Engineer: The target is the CRISPR-associated protein Cas5: MKVCIMEAFQFEIEGNWGHFKKPETNNNPLSHDIITKTALIGLVGAVLGIERTEMKGLFPVLSKDLLYSVKVVKPVKKISYGFISKEANNPTGKGSRKSFEFLKSPAFAIILSLYEEYAEKQSQKLFFEFKKSIFEECAIYTPILGWHNCPANLYYKSSGKIVGKGSDEFETNYFFSAKNHIPTPIDINGAFRVGFDRLPTYQNDDFWNCPDKYTDMIYLDSGQTLKVNGEYYVYEGMDISSHSIVEKCYMI

The starting design is an 85-residue minibinder: VDFSRAKNGREVLRATRDGRTYILDIDRESDEVEIRYGDAVVKVPLNAARDDDIDEGTIQDALRFADALINRDLLDDFDIEEIEA

The two are predicted to dock like this:
């Protein structure tokens, strides 16, 4: 292990609905399966009461200075809600059916870290203020799961550090890369559920446009773990009950 | 195989590579595929990027992952064919 990213903490986010919009789905918005880095940066802004115009400049900065990992706490479920446009209610007119794709009862556990070697002082300040706000259960604006009509609950879980980085076999229930991680074969005694999501890794300051960079990720269904070979970080933390927590997870 | 001819319902496909055969049962109503190899089943949500289309790249990624999970193989793409309409 050779890289030490100093500060990290773990929290959970959940709500009744979620929508992490796929950028090029304007007519029938589709959602990512899991919380995106773009949505996490927006969440920092909401918790800290940062105005939208200021947030535009922060997206590229925080995209570079933060790393995250996520595991699914509840099974990923999606539903499409359909409606007919105002003109579609005319029996003789051409109508258009619109739909929104939502996550149903999404719940995620997140490890968030500073990329210490490159983190700007502003990013360090925002990271620690965000961590403190989650610990104190205080948010300036309503926390959301991607979309303003998807309010979220936040739960502080643990605080600690990234203490190392490896590239070998590790066991995890956090997400990992589709290209660069290889699972150890298992004897499946029933259904094994995984999902695939192409997640943004960098959001530019024109947040109406697509994120600039993506990576293909695999996530495991709630309650599943897997041994995979590839890159990971080592998180060492302490929960509120003073239990030691060690997690090995890929971070983006 | 033409994944762009989306149907409401289920499709059954056969994927083969290097003597291994997987059966895919695609359920468009649940937006899910079951990938079967013998008694092993891997379930993958499709999470389609377009209204009616399933991306073959997603299916190939799911097959390669399932094969690595069951057989520890890093194969190229599978040959996929529809076996029941």
């Amino acid at each position: 292990m050779k890289v030490c990213i100093m500060e990290a903490f773990q929290f959970e986010i959940e709500g009744n609905w979620g929508h992490f919009k796929k950028p090029e789905t304007n007519n029938n918005p589709l959602s990512h399966d899991i919380i995106t880095k773009t949505a996490l940066i927006g969440l920092v802004g909401a918790v800290l009461g940062i105005e939208r115009t200021e947030m535009k400049g922060l997206f590229p900065v925080l995209s570079k200075d933060l790393l995250y990992s996520v595991k699914v706490v509840k099974p990923v479920k999606k539903i499409s809600y359909g409606f007919i446009s105002k003109e579609a209610n005319n029996p003789t007119g051409k109508g258009s059916r619109k739909s929104f794709e939502f996550l149903k009862s999404p719940a995620f556990a997140i490890i968030l870290s500073l990329y210490e070697e490159y983190a700007e002082k502003q990013s360090q300040k925002l990271f620690f203020e965000f961590k403190k706000s989650i610990f104190e259960e205080c948010a300036i604006y309503t926390p959301i799961l991607g979309w303003h009509n998807c309010p979220a609950n936040l739960y502080y879980k643990s605080s600690g550090k990234i203490v190392g980085k490896g590239s070998d076999e590790f066991e995890t229930n956090y997400f990992f890369s589709a290209k660069n991680h290889i699972p150890t074969p298992i004897d499946i005694n029933g259904a094994f559920r995984v999902g695939f999501d192409r997640l943004p890794t960098y959001q530019n300051d024109d947040f109406w446009n697509c994120p600039d960079k993506y990576t293909d990720m695999i996530y495991l269904d709630s309650g599943q773990t897997l041994k995979v070979n590839g890159e990971y970080y080592v998180y060492e933390g302490m929960d509120i009950s003073s239990h030691s927590i060690v997690e090995k997870c890929y971070m983006i | 195989v033409d994944f762009s001819r989306a149907k409401n319902g289920r499709e059954v496909l056969r994927a083969t590579r290097d003597g291994r055969t997987y059966i895919l049962d695609i359920d468009r109503e649940s937006d899910e595929v079951e990938i079967r190899y013998g008694d092993a089943v891997v379930k993958v949500p499709l999470n389609a990027a377009r209204d009616d289309d399933i991306d073959e790249g997603t299916i190939q990624d799911a097959l390669r992952f399932a094969d690595a999970l069951i057989n520890r193989d890093l194969l190229d793409d599978f040959d996929i064919e529809e076996i029941e309409a």

How does it sit?

Analyst: All structures and binding effects here are computed predictions, not measurements. Binder strand 4 pairs with a target strand, with backbone hydrogen bonds from Val41 and Lys43 to Cas5's Phe192, and from Lys43 to its Val194. On binder helix 1, Phe65 and Leu69 cover a hydrophobic patch that includes target Pro183, Phe192, Phe196 and Leu226.

Engineer: Taking that as the reference, what does p.Ala68Leu in helix 1 do?

Analyst: The variant ranks lower. Alanine rests against target Pro183, whereas leucine leaves the binder without a reliable pose. There may be little room for a larger side chain.

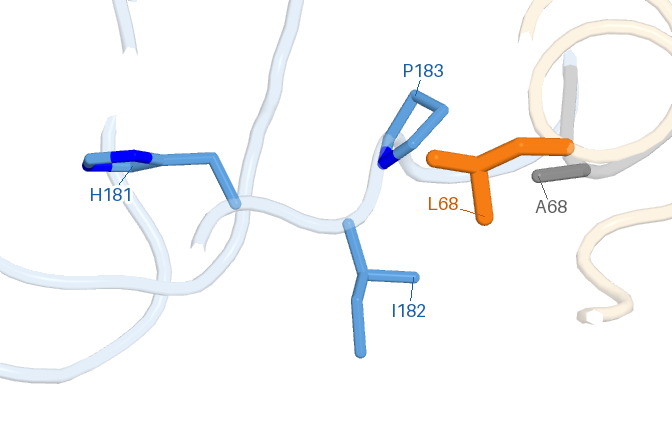
The p.Ala68Leu variant overlaid on the reference pose, with the old side chain gray, the new one orange, and target His181, Ile182 and Pro183 blue. These views use one predicted model apiece and draw its polar contacts as dashes; the text counts only contacts that most of the models share.

Engineer: And p.Val44Trp in strand 4?

Analyst: Weaker binding is predicted. Valine contacts target Phe196, and with tryptophan the complex cannot be modelled confidently. The bulky indole may crowd the paired strands.

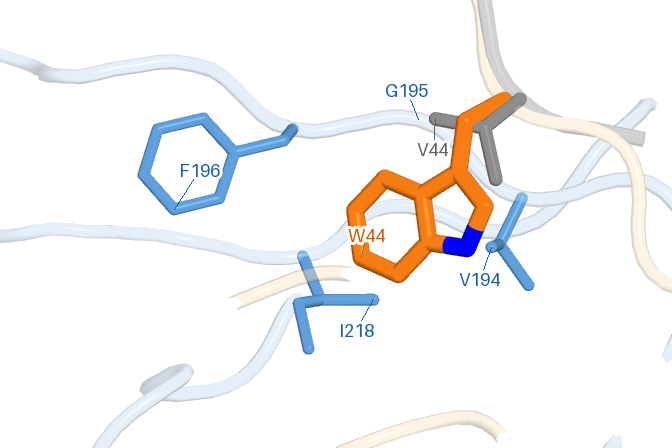
The p.Val44Trp substitution beside target Val194, Phe196 and Ile218.

Engineer: What if p.Val44Trp comes with the loop substitutions p.Ala48Trp and p.Arg72Ile?

Analyst: That ranks far lower. Ala48 has no consistent partner, while Arg72 lies against target Pro185 and hydrogen-bonds to the Pro183 backbone. The variant has no dependable pose, and the effects of the two loop changes cannot be separated.

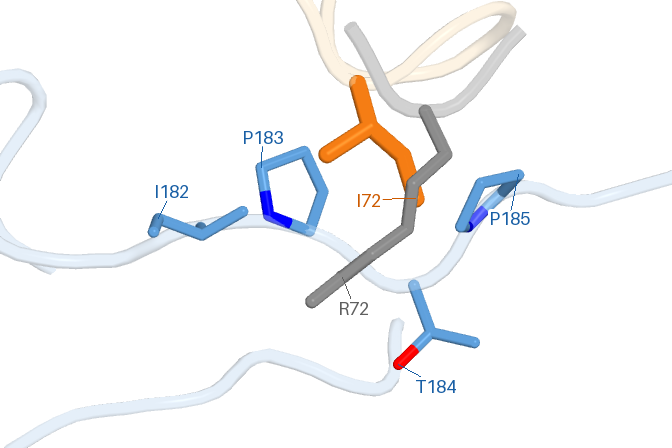
The p.Arg72Ile substitution near target Pro183, Thr184 and Pro185.

Engineer: How about p.Pro45Arg in strand 4?

Analyst: It ranks far higher and becomes the reference. Proline only grazes Cas5. Arg45 makes backbone hydrogen bonds with target Val194 and Phe196 and also bonds to the Val76 backbone, while binder Val41, Val44 and Leu46 gain contacts. Proline lacks a backbone NH, so replacing it probably lets the strand pairing extend.

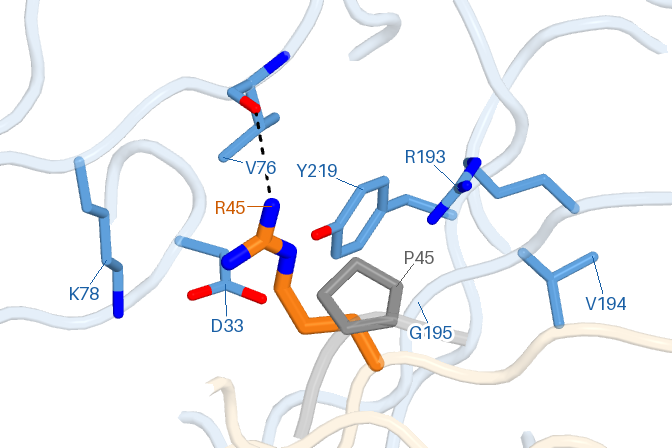
The p.Pro45Arg substitution with target Val76, Val194, Gly195 and Tyr219.

Engineer: Back in helix 1, what about p.Ala68Tyr?

Analyst: This is predicted to bind far more weakly. Alanine's contact with target Pro183 gives way to an uncertain placement of the whole binder. Together with leucine, that suggests a tight space.

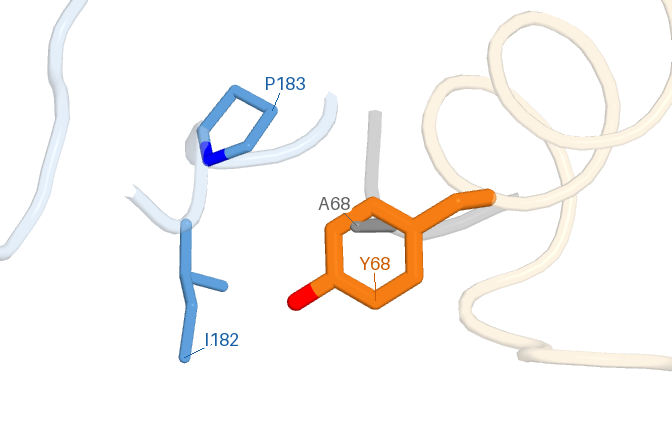
The p.Ala68Tyr substitution beside target Ile182 and Pro183.

Engineer: What does p.Arg72Gly do in the loop after that helix?

Analyst: It ranks higher and is carried forward. Arginine leans on target Pro185, which glycine hardly reaches, so the contacts do not explain the gain. Glycine's flexibility might let the loop settle more easily.

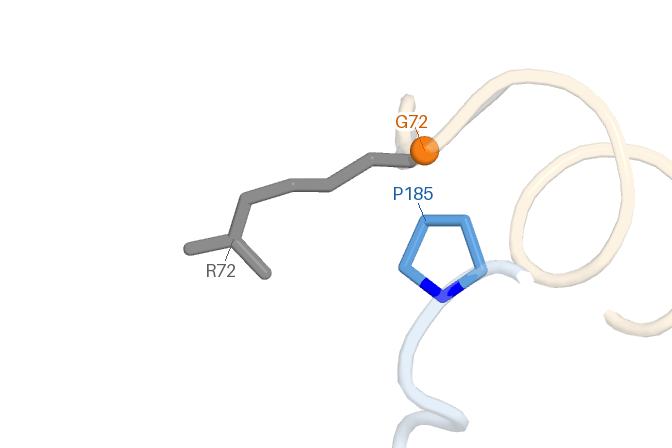
The p.Arg72Gly substitution next to target Pro185.

Engineer: And reversing a charge in strand 4, with p.Lys43Glu?

Analyst: The ranking is essentially unchanged, so the reference keeps lysine. Glutamate replaces a like-charge encounter with target Arg193 by a salt bridge, and retains the packing and backbone bonds. The cost of stripping water from the charges may offset their attraction.

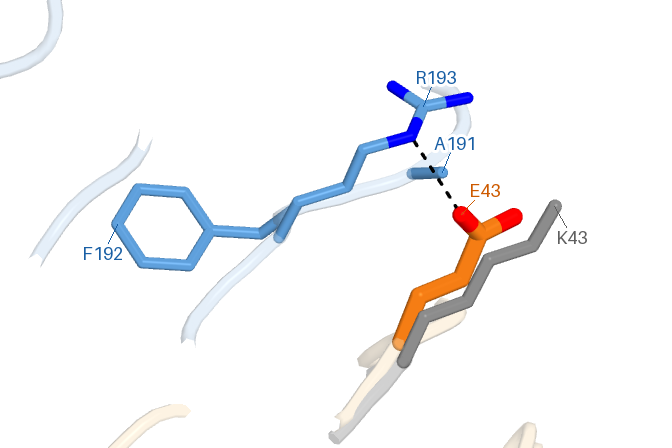
The p.Lys43Glu substitution with target Ala191, Phe192 and Arg193.

Engineer: What happens with p.Arg45Ala on the same strand?

Analyst: It ranks about level, and arginine stays. Alanine makes the same backbone bonds to target Val194 and Phe196, and binder Ala62 gains contact with that phenylalanine. This supports the idea that the earlier gain comes from removing proline.

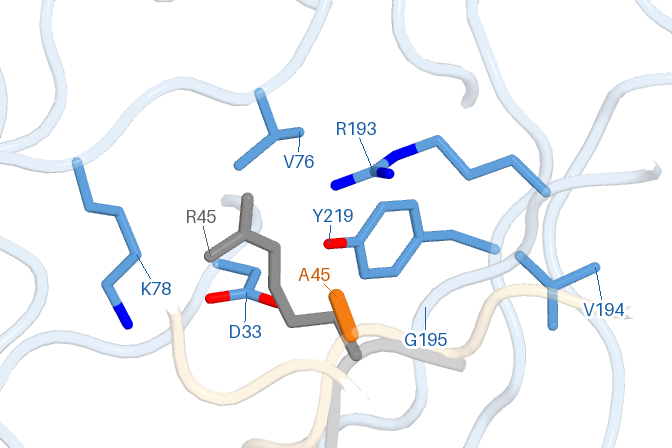
The p.Arg45Ala substitution near target Val76, Val194 and Tyr219.

Engineer: How does p.Glu32Asp in strand 3 fare?

Analyst: Much weaker binding is predicted. The shorter aspartate loses the salt bridge to target Arg193, and binder Asn47 loses its hydrogen bonds to target Ser31 and Asp33. The disturbance extends beyond the substituted residue, so the missing bridge need not be the cause.

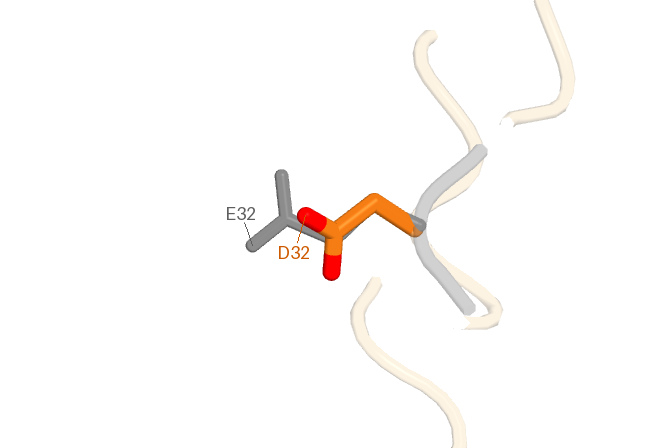
The p.Glu32Asp site, with the reference binder overlaid on the variant's pose and no target residue near enough to draw.

Engineer: What about p.Val44Ala in strand 4, p.Arg50Ser in the following loop and p.Leu69Glu in helix 1?

Analyst: Together they rank far lower, and no convincing complex emerges. Val44 contacts target Val194 and Phe196, Arg50 only skims the surface, and Leu69 nestles among target Ile186, Ile188, Phe192 and Leu226. Burying a charge there and shrinking the valine could both be costly, but neither is isolated.

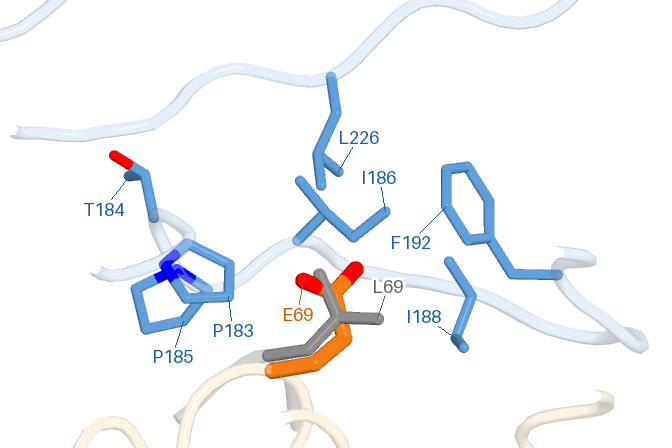
The p.Leu69Glu substitution among target Pro183, Ile186, Ile188, Phe192 and Leu226.

Engineer: And p.Val41Thr in strand 4?

Analyst: Predicted binding stays about the same, and valine remains. Threonine, similar in shape, keeps the backbone bonds to target Gly190 and Phe192 and the contact with Ala191. Binder Asp39 adds a backbone bond to Gly190 without evident benefit.

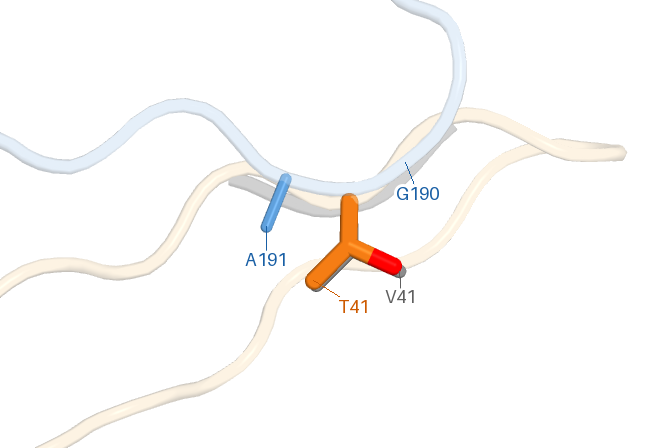
The p.Val41Thr substitution beside target Gly190 and Ala191.

Engineer: What does the loop substitution p.Arg50Tyr do?

Analyst: It roughly ties with the reference and is not kept. Arginine brushes target Lys22, Glu24 and Thr25, and tyrosine brushes only Glu24. Binder Glu32 also loses its bridge to target Arg193, which suggests that bridge is dispensable.

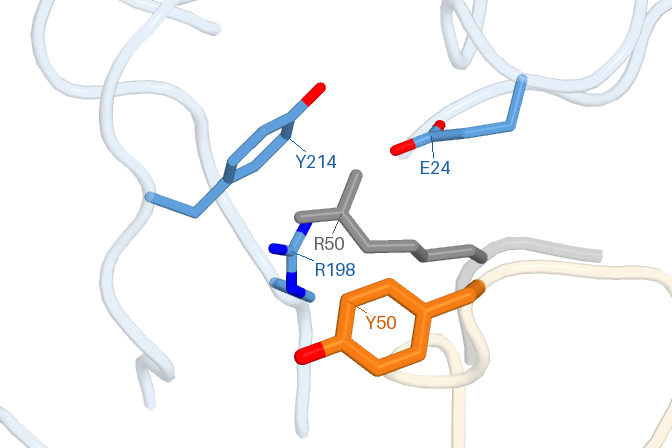
The p.Arg50Tyr substitution with target Glu24, Arg198 and Tyr214.

Engineer: Suppose p.Val42Ile in strand 4 joins p.Arg50Leu and p.Leu74Ile in the loops?

Analyst: The ranking hardly moves, so the reference stands. Ile42 sits more firmly against target Ile188 than valine does, Leu50 settles against target Glu24, Arg198 and Tyr214, and Ile74 preserves the contact with target Ile182. The added packing brings no net predicted gain.

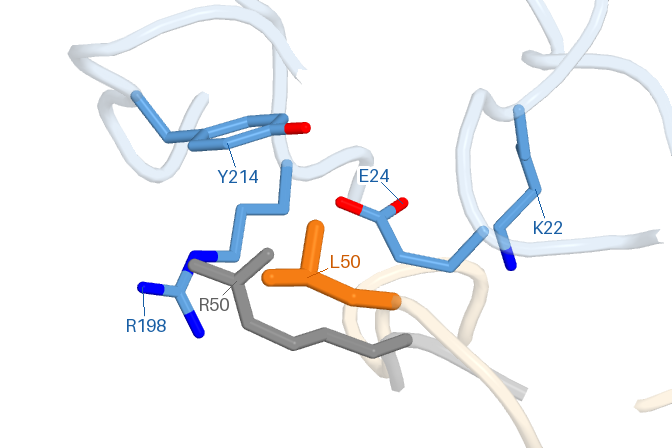
The p.Arg50Leu substitution near target Lys22, Glu24, Arg198 and Tyr214.

Engineer: What about p.Asp31Arg and p.Glu32Arg in strand 3, with p.Lys43Glu?

Analyst: This variant ranks higher and becomes the reference. Asp31 has no stable partner, but Arg31 contacts target Leu30 and forms a salt bridge with Glu101, despite nearby Lys78. Arg32 gives up the bridge to target Arg193, and Glu43 keeps its backbone bonds without forming one. Binder Ala48 gains packing and a backbone bond with target Phe196, while Leu46 loses contact there and Asn47 loses a bond to target Asp197. The rearranged charges may suit Cas5 better, but no single substitution can be credited; p.Lys43Glu alone is neutral.

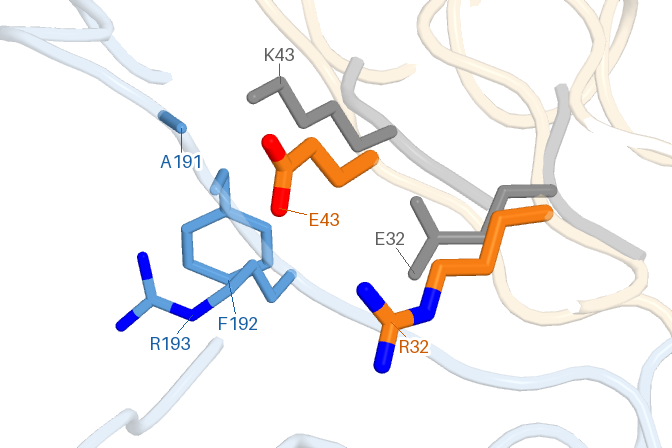
The p.Lys43Glu and p.Glu32Arg substitutions with target Ala191, Phe192 and Arg193.

Engineer: And p.Val42Met in strand 4, p.Asn47Asp in the loop and p.Phe65Tyr in helix 1?

Analyst: They are predicted to weaken binding greatly. Met42, like valine, makes only glancing contact. Asp47 forms a salt bridge with target Lys22, but loses asparagine's bonds to Ser31, Asp33 and Phe196 and sits near negatively charged Asp197. Tyr65 loses phenylalanine's contacts with target Val194 and Leu226, and binder Ala48 and Ala49 lose backbone bonds. Charge repulsion and a hydroxyl in a hydrophobic patch are both plausible causes.

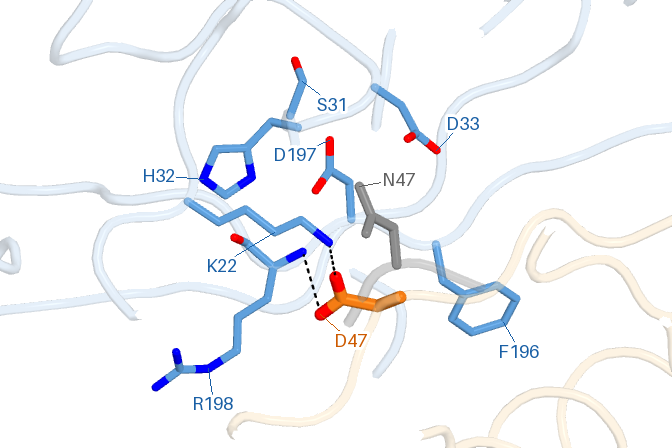
The p.Asn47Asp substitution among target Lys22, Ser31, Asp33, Phe196 and Asp197.

Engineer: Which design is best overall?

Analyst: The one carrying p.Asp31Arg, p.Glu32Arg, p.Lys43Glu, p.Pro45Arg and p.Arg72Gly. It ranks far higher than the start and has a confidently predicted interface: VDFSRAKNGREVLRATRDGRTYILDIDRESRRVEIRYGDAVVEVRLNAARDDDIDEGTIQDALRFADALINGDLLDDFDIEEIEA

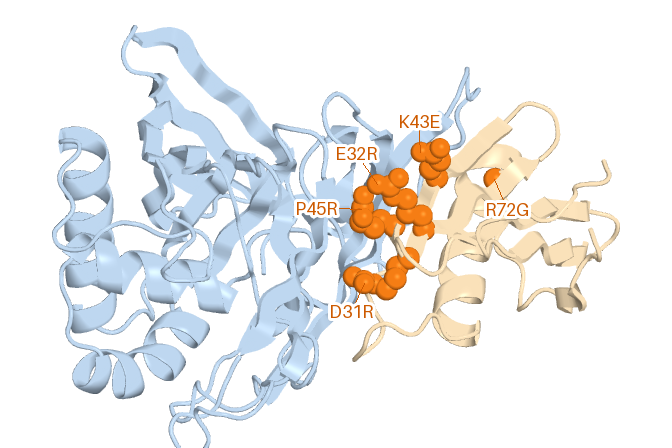
The final complex, with Cas5 pale blue, the binder pale orange and side chains that differ from the start as orange spheres.

Engineer: So what does this target want from a binder?

Analyst: The predictions favor extended backbone pairing with target Phe192, Val194 and Phe196, through binder positions 41, 43, 45, 47 and 48. Position 45 accepts arginine or alanine, and position 41 valine or threonine. They also favor keeping hydrophobic Val44, Phe65 and Leu69, a small Ala68 and a neutral, hydrogen-bonding Asn47, although the evidence for 47, 65 and 69 comes from contacts and combined substitutions. Glycine is preferred to arginine at 72, and Arg31, Arg32 and Glu43 help as a set.

They disfavor proline at 45, tryptophan at 44, bulky residues at 68 and aspartate at 32, and possibly negative charge at 47 or 69. An extra salt bridge or more packing does not by itself mean tighter predicted binding.